# Mutating a minibinder against a bacterial ParE-like toxin domain

The target is a bacterial protein containing a ParE-like toxin domain, and the sequence used here may cover just one domain of it.

Target sequence: MNHFTISEFWFHYQQLPKDIRNLADKNFELLRSNPCHPSVRLKKVGNFWSARIGLLYRALAKERAEGLVWFWIGSHHHYDEIIESKE

Starting minibinder, 83 residues: NNPGSPTDEQVRGLLREVANASDDEAVRVILRFLRRTGADIYPTAEKAFAILRERGGEEAAELFLKMNAALVRAEDILEELAQ

Here is the predicted structure of the unmutated complex.
């Protein structure tokens, strides 16, 4: 499974605290090398795919024929709002 | 409102215990902490990360990664037990 990140993702990424950016980098390395790693918790949620970035953060992707396109990263509170607003 | 929020002193103690534990023991340290204090894992994590972010530096950054890894494993265990 291929993973792509787009400019929208990096816009949100740049707003994160440095420690969370470092954690996100490590988790995406895990995602690419071991997508079944329990810490990542890659799963489909509604029309999105979700990955866990530590306990307090999440990332979201859209599924495409070529793989997953990651467009968002943020706090679990903001994630809950996005998931609820999308259905 | 933060029901089940631990105190700063309780969380500083937790951070010391996790820093001194192996990766596997850190999970047990966190679970024991939550049971002993009655704290919820999310408010505990929020306070721990705020403390580490305030400290800064390489040691805090390393402990942040260790604490995060142990917390996600602890949450997985708690979710499994709630089934």
């Amino acid at each position: 499974m291929n993973h792509f990140t787009i400019s929208e993702f990096w816009f949100h990424y740049q707003q994160l605290p440095k420690d969370i950016r470092n954690l996100a980098d490590k988790n995406f390395e895990l995602l690419r090398s071991n997508p079944c790693h329990p810490s990542v918790r890659l799963k489909k949620v509604g029309n999105f795919w979700s990955a866990r970035i530590g306990l307090l953060y999440r990332a979201l992707a859209k599924e495409r024929a070529e793989g997953l396109v990651w467009f968002w990263i943020g706090s679990h509170h903001h994630y809950d709002e996005i998931i609820e607003s999308k259905e | 409102n933060n029901p089940g929020s631990p105190t700063d002193e309780q969380v500083r103690g937790l951070l010391r215990e996790v820093a001194n534990a192996s990766d596997d023991e850190a999970v047990r340290v966190i679970l024991r902490f939550l049971r002993r204090t009655g704290a919820d894992i999310y408010p505990t994590a929020e306070k721990a990360f705020a403390i580490l972010r305030e400290r800064g530096g390489e040691e805090a950054a390393e402990l942040f990664l260790k604490m995060n890894a142990a917390l996600v494993r602890a949450e997985d265990i708690l979710e499994e037990l709630a089934q």

The site centers on a target loop containing Gly54, Leu55 and Leu56. Around it lie a helix bearing Asp19, Ile20, Leu23 and Lys26, the positively charged Arg41, Arg52 and Arg58, and the histidines His76 and His77. The binder meets this surface with helices 3 and 4.

All structures and binding outcomes here are computed, not measured. In each round, a script mutates the best design so far, and the variant is compared with that design.

## Round 1: p.Tyr42Leu/p.Phe49Met/p.Val72Trp

These mutations are predicted to impair binding severely. In the starting binder, Tyr42 touches target Leu55, Leu56 and His76, Phe49 rests on Leu56, and Val72 meets Ser39, Gly54 and Leu55. The variant cannot be placed reliably on the target. Losing two aromatic rings may weaken the packing, and tryptophan may crowd the loop, but the effects cannot be separated.

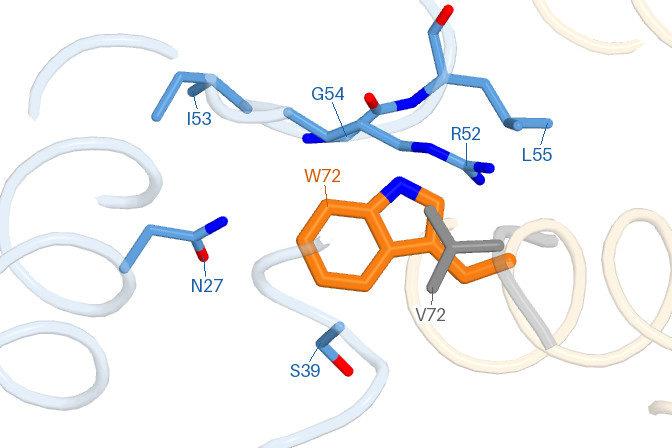
Binder p.Val72Trp near target Ser39, Gly54 and Leu55, with the old side chain gray, the new one orange and target residues blue. These views use one predicted model apiece and draw its polar contacts as dashes; the discussion ignores those that don't recur across predictions.

## Round 2: p.Glu46Gln/p.Leu65His

This pair comes out behind in the prediction. Binder Gln46 still touches target Leu56 but lacks glutamate's hydrogen bond to His77. On binder helix 4, the more polar His65 keeps target Lys26 and loses the hydrophobic Leu23. Binder Tyr42 also separates from Leu56, and Val72 from Ser39, suggesting a generally looser fit.

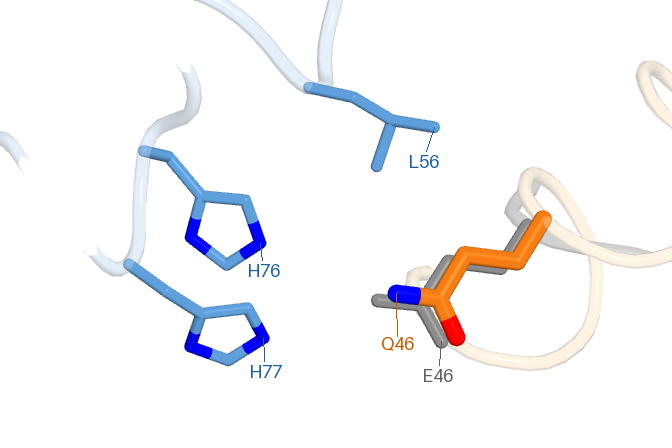
Binder p.Glu46Gln beside target Leu56, His76 and His77.

## Round 3: p.Tyr42Met/p.Phe49Leu/p.Arg53Val

Together, these helix 3 mutations are expected to reduce affinity sharply, and no dependable binding arrangement emerges. Methionine lacks the hydroxyl of binder Tyr42, a residue that hydrogen-bonds to target Arg58, and valine cannot replace binder Arg53's salt bridge to Asp19. Hydrophobicity alone appears insufficient for this face.

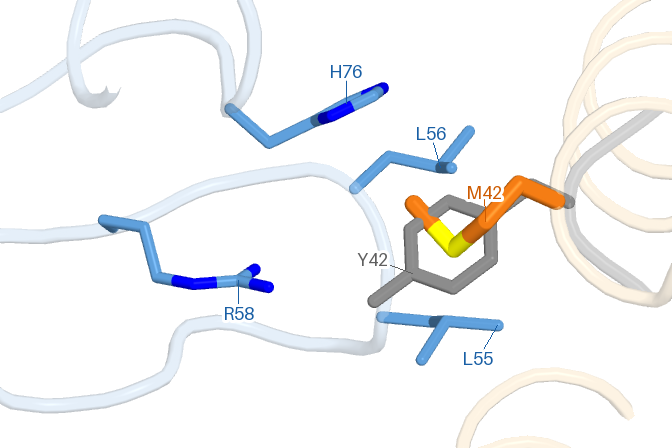
Binder p.Tyr42Met with target Leu55, Leu56, Arg58 and His76.

## Round 4: p.Glu46Gly/p.Phe64Met/p.Leu65Phe

The combination is computed to be unfavorable. Binder Gly46 only grazes target Leu56 and makes no hydrogen bond to His77. Where binder Phe64 covers target Asp19, Ile20 and Leu23, methionine reaches only Asp19. The larger Phe65 adds a contact with target Asn22, apparently too little to compensate.

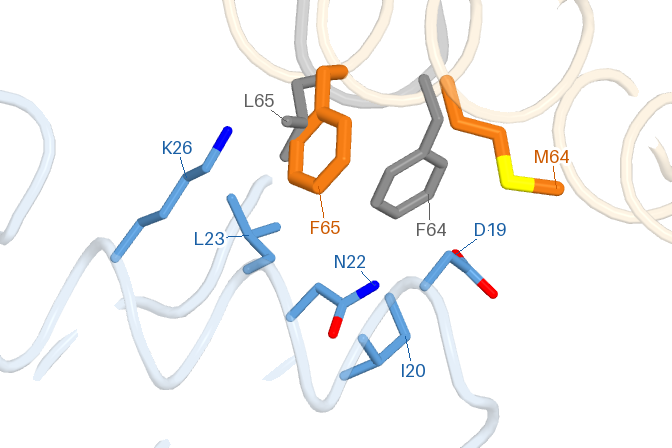
Binder p.Phe64Met/p.Leu65Phe against target Asp19, Ile20, Asn22, Leu23 and Lys26.

## Round 5: p.Glu46Leu/p.Val72His/p.Glu75Leu

This variant falls far behind in the prediction, and its position on the target is uncertain. All three original residues touch the central target loop, with binder Glu75 lying against Leu55. Histidine may fit poorly in valine's space, and removing two negative charges may be costly at an arginine-rich site.

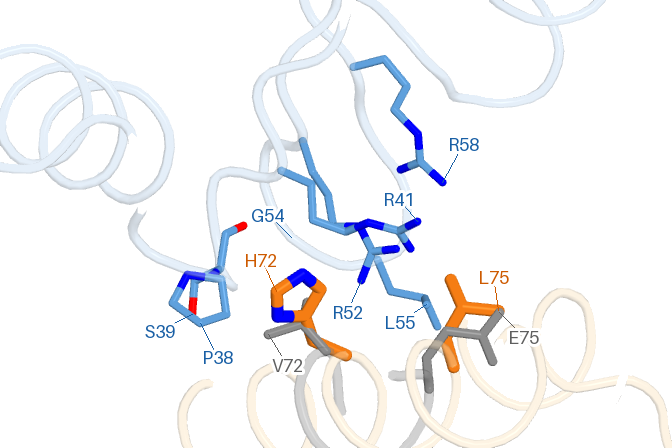
Binder p.Val72His/p.Glu75Leu near target Ser39, Arg41, Arg52, Gly54 and Leu55.

## Round 6: p.Ile41Gln/p.Phe49Ser/p.Asn68Phe

A large loss of affinity is expected from this set, which yields no credible complex. Binder Ile41 and Phe49 originally cover target Leu55 and Leu56, respectively, a job that polar replacements probably do poorly. Phenylalanine's side chain also cannot reproduce the hydrogen bond from binder Asn68 to the Leu55 backbone.

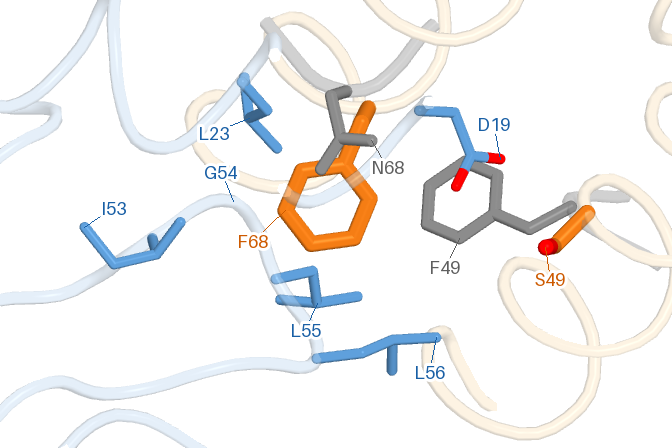
Binder p.Phe49Ser/p.Asn68Phe, overlaid on the earlier design's pose, near target Leu23, Gly54, Leu55 and Leu56.

## Round 7: p.Phe64Arg/p.Asn68Leu/p.Val72Ser

These helix 4 mutations are computed to be highly unfavorable. They put a charge where binder Phe64 meets target Ile20 and Leu23, remove Asn68's hydrogen-bonding group, and shrink Val72 beside the loop. Any of these could matter, but the modelled complex is too uncertain to reveal new contacts.

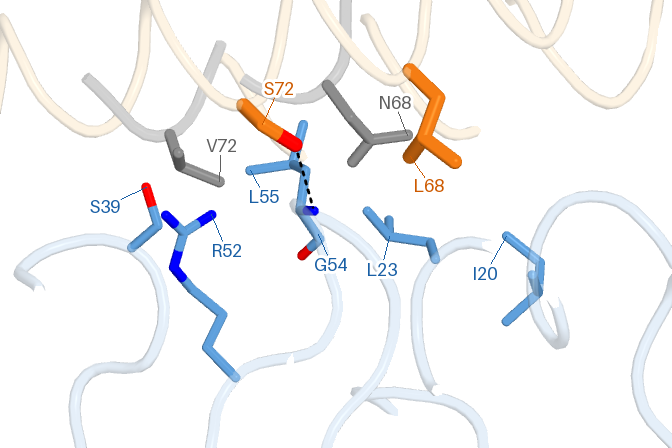
Binder p.Asn68Leu/p.Val72Ser with target Leu23, Ser39, Gly54 and Leu55.

## Round 8: p.Ala19Arg/p.Tyr42Leu/p.Leu65Glu

Binding is predicted to suffer greatly with this trio, leaving no well-defined placement. Binder Ala19, in helix 1, has no stable target contact. Likelier causes are the loss of the Tyr42 ring from the target's loop leucines and the new charge where binder Leu65 touches Leu23.

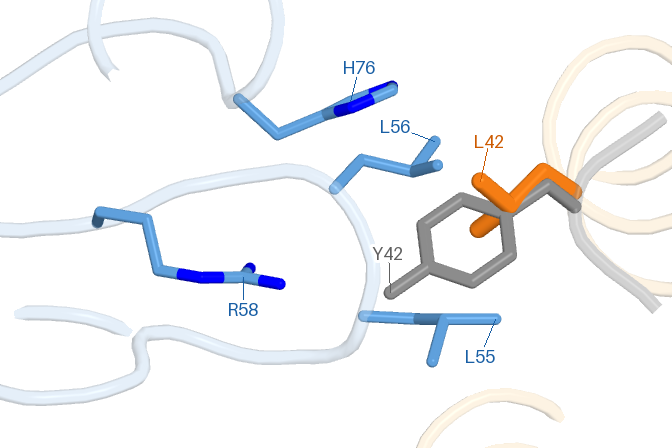
Binder p.Tyr42Leu beside target Leu55, Leu56, Arg58 and His76.

## Round 9: p.Tyr42Asn/p.Glu46Phe

This pair is expected to reduce affinity substantially, and the binder no longer docks convincingly. Binder Tyr42 and Glu46 sit one helical turn apart, sharing target Leu56 and hydrogen-bonding to Arg58 and His77, respectively. A ring at position 46 apparently cannot stand in for the one removed at 42.

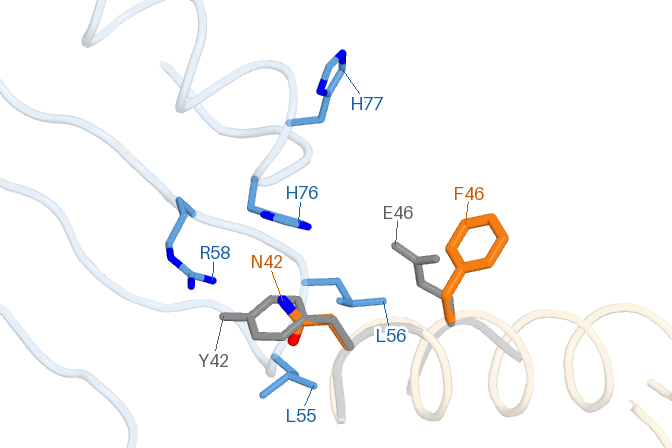
Binder p.Tyr42Asn/p.Glu46Phe with target Leu55, Leu56, Arg58, His76 and His77.

## Round 10: p.Pro43Lys/p.Lys47Arg/p.Glu75Asp

These mutations are predicted to improve binding, and all three carry forward. Binder positions 43 and 47 make no persistent target contact before or after. The shorter Asp75 keeps glutamate's charge and its contact with target Leu55, while binder Val72 loses Ser39. The contacts do not explain the gain. Replacing proline might steady helix 3, but that mutation is not tested alone.

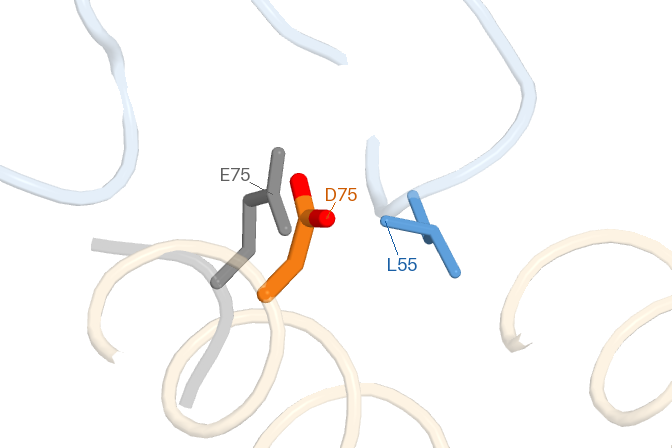
Binder p.Glu75Asp next to target Leu55.

## Round 11: p.Asn2Pro/p.Ser5Thr/p.Asn68Asp

This variant comes out ahead in the prediction and becomes the best design so far. Binder Asp68, similar in shape to asparagine, retains the hydrogen bond to the target's Leu55 backbone and adds contact with Gly54. A closer fit to the loop is a plausible reason. However, the mutations in the binder's N-terminal loop could contribute despite having no lasting target contact.

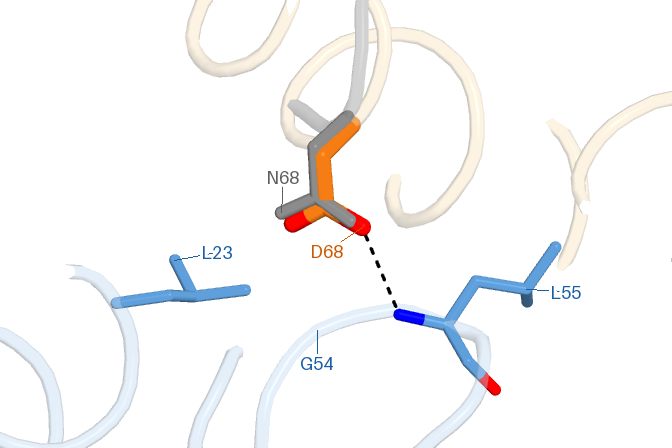
Binder p.Asn68Asp near target Leu23, Gly54 and Leu55.

## Round 12: p.Asn20Arg/p.Val29Thr

The two mutations are expected to enhance affinity, and both are kept. Binder position 20 lies in helix 1 and position 29 in helix 2, and neither engages the target consistently in either form. Direct contacts offer no explanation, though an effect on the binder's fold or charge is possible.

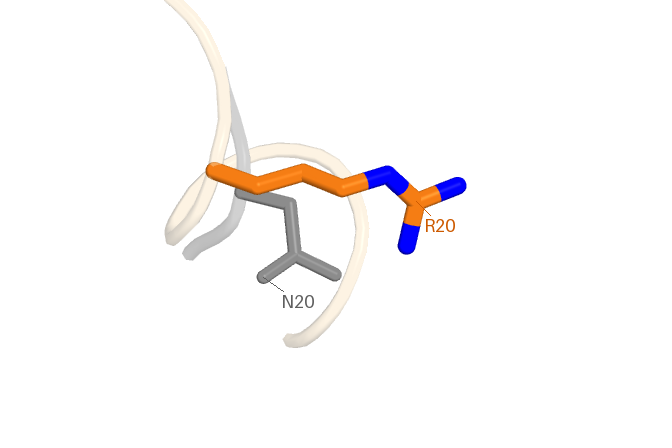
Binder p.Asn20Arg, with no target residue near enough to draw.

## Round 13: p.Tyr42Thr/p.Ala45Ile

This pair is computed to be strongly unfavorable, with no trustworthy bound structure. In the best design so far, binder Tyr42 still touches target Leu55, Leu56 and His76, though without its Arg58 hydrogen bond, and Ala45 sits against Leu56. Threonine may leave a gap, while isoleucine may overfill alanine's space.

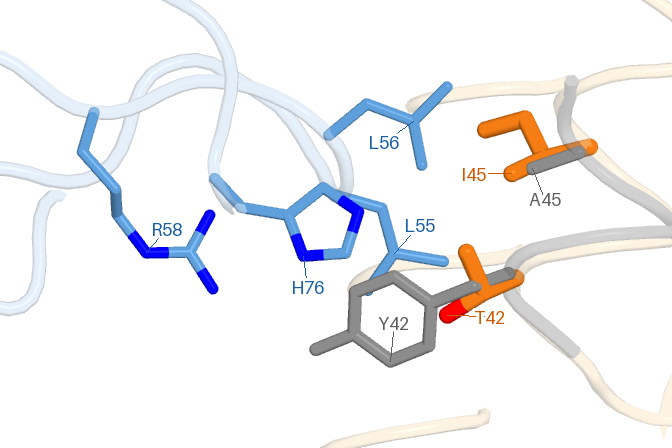
Binder p.Tyr42Thr/p.Ala45Ile against target Leu55, Leu56, Arg58 and His76.

## Round 14: p.Asp75Glu/p.Glu80Ala

Predicted binding is essentially unchanged by this pair, which is not kept. Either acid at binder position 75 touches target Leu55, and position 80 has no regular partner as glutamate or alanine. Since this reverses one mutation from round 10, it suggests that shortening residue 75 is not the main source of that gain.

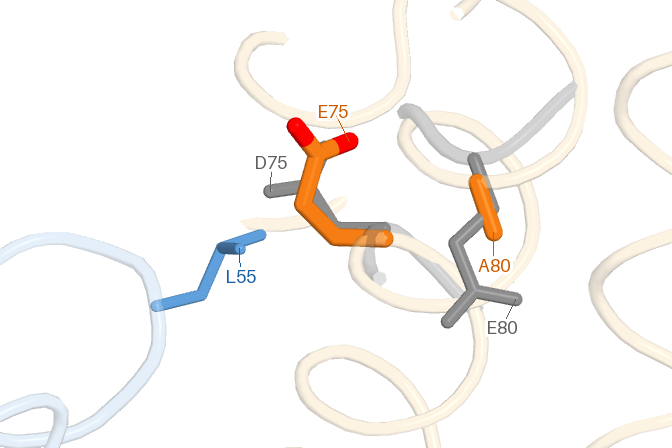
Binder p.Asp75Glu/p.Glu80Ala with target Leu55.

## Round 15: p.Ile41Leu/p.Phe49Arg/p.Asp75Glu

The three mutations are predicted to impair binding heavily. Binder Leu41 and Glu75 both retain target Leu55, and Glu75 gains salt bridges to Arg41, Arg52 and Arg58. Binder Arg49 gives up phenylalanine's contact with Leu56 to touch target Ile20 and pair with Asp19, while binder Arg53 loses its own bridge to Asp19. The new salt bridges seemingly cannot pay for reduced hydrophobic cover and a displaced partner.

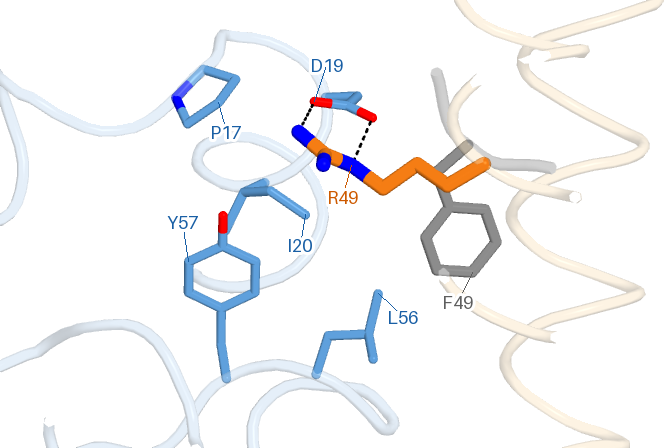
Binder p.Phe49Arg among target Pro17, Asp19, Ile20, Leu56 and Tyr57.

## Round 16: p.Ala45Met/p.Glu46Gly/p.Asp68Ile

The prediction puts this variant far behind and cannot settle how it binds. Binder Ala45 and Glu46 both touch target Leu56, where methionine may be too bulky and glycine may loosen the helix. Isoleucine also lacks the polar group that suits binder Asp68 to the Leu55 backbone.

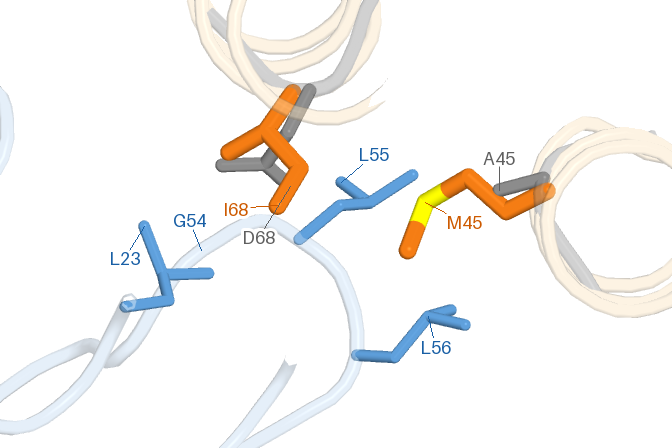
Binder p.Ala45Met/p.Asp68Ile, overlaid on the earlier design's pose, near target Leu23, Gly54, Leu55 and Leu56.

## Round 17: p.Arg53Ile/p.Leu71Lys

Affinity is expected to drop steeply with this pair, and the bound orientation becomes unclear. Binder Arg53 lies against target Pro17 and forms a salt bridge with Asp19, which isoleucine cannot make. Binder Leu71 only brushes Leu55, but a lysine there might disturb the binder's own packing.

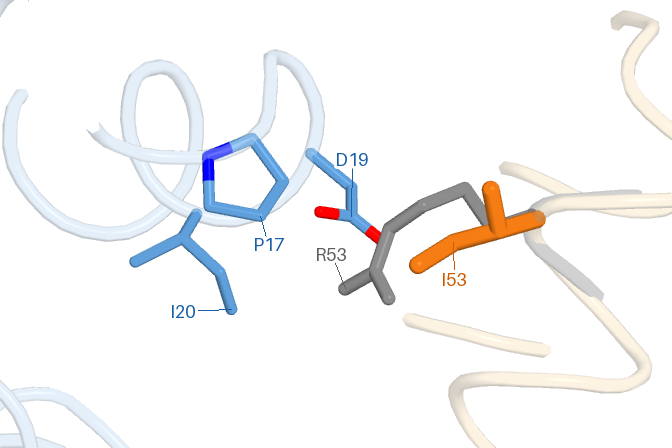
Binder p.Arg53Ile, overlaid on the earlier design's pose, beside target Pro17, Asp19 and Ile20.

## Round 18: p.Gly4Ser/p.Ile41Leu/p.Leu65Glu

This set is computed to be unfavorable. Binder loop position 4 remains without a consistent contact, and Leu41 touches target Leu55 as isoleucine does. Binder Leu65, by now touching only target Lys26, becomes a glutamate that forms a salt bridge with it. That pairing may not repay the cost of pulling charges from water, although the other mutations could also be responsible.

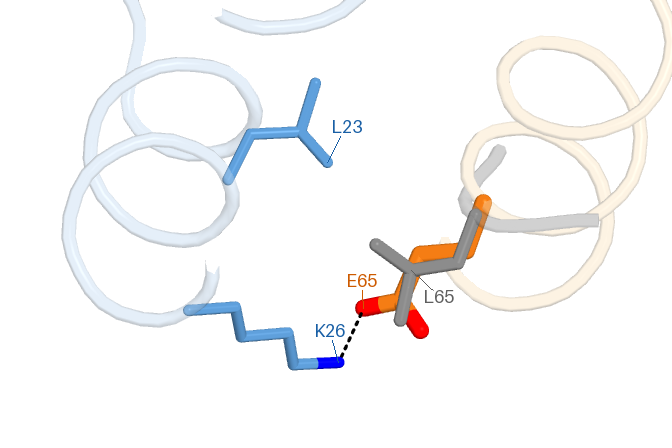
Binder p.Leu65Glu near target Leu23 and Lys26.

## Round 19: p.Phe64Leu/p.Leu65Phe

Swapping these neighbors is expected to reduce affinity. Binder Leu64 keeps target Asp19 but loses Ile20 and Leu23, while Phe65 adds Asn22 and Leu23 alongside Lys26. Elsewhere, binder Glu46 gains a hydrogen bond to target His76, and Asp68 reaches Leu23. As in round 4, a ring at position 65 seems a poor trade for the one at 64.

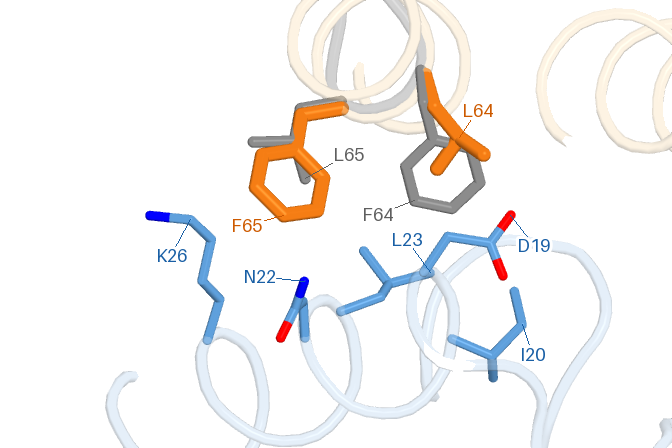
Binder p.Phe64Leu/p.Leu65Phe against target Asp19, Ile20, Asn22, Leu23 and Lys26.

## The final design and what this target wants

The best design overall comes from round 12 and is far ahead of the start in the prediction. It carries p.Asn2Pro/p.Ser5Thr/p.Asn20Arg/p.Val29Thr/p.Pro43Lys/p.Lys47Arg/p.Asn68Asp/p.Glu75Asp.

Final sequence: NPPGTPTDEQVRGLLREVARASDDEAVRTILRFLRRTGADIYKTAERAFAILRERGGEEAAELFLKMDAALVRADDILEELAQ

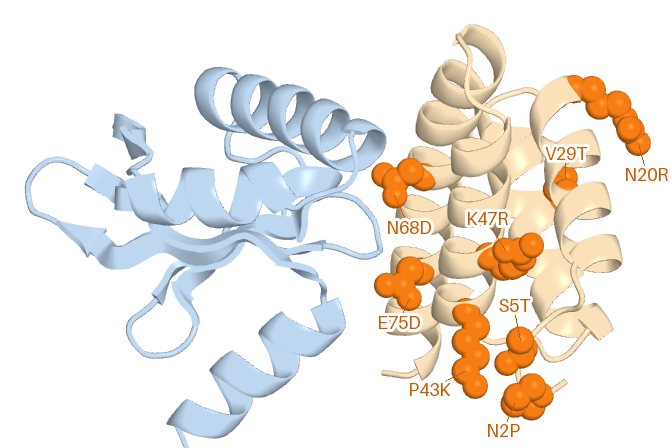
The final complex, with the target pale blue, the binder pale orange and side chains that differ from the start as orange spheres.

The predictions favor a binder that covers target Leu55 and Leu56 with hydrophobic Ile41, aromatic Tyr42 and Phe49, small Ala45 and the side chain of Glu46. On helix 4, they favor a phenylalanine at 64 against target Ile20 and Leu23, a leucine at 65 beside Lys26, a compact valine at 72, and a short hydrogen-bonding residue such as Asp68 at the loop backbone.

Around this core, the favored design matches charges: binder Arg53 pairs with target Asp19, binder Asp76 with target Arg41 and Arg52, and binder Glu79 with Arg41. Positions 76 and 79 are never mutated, so their importance is inferred from contacts alone. Either acid appears acceptable at 75.

Because mutations come in groups, these preferences remain inferences. The predictions argue against removing the interface aromatics, crowding positions 45 and 72, making 68 hydrophobic, or trading hydrophobic contacts for salt bridges. They favor conservative changes at the interface, combined with changes outside it.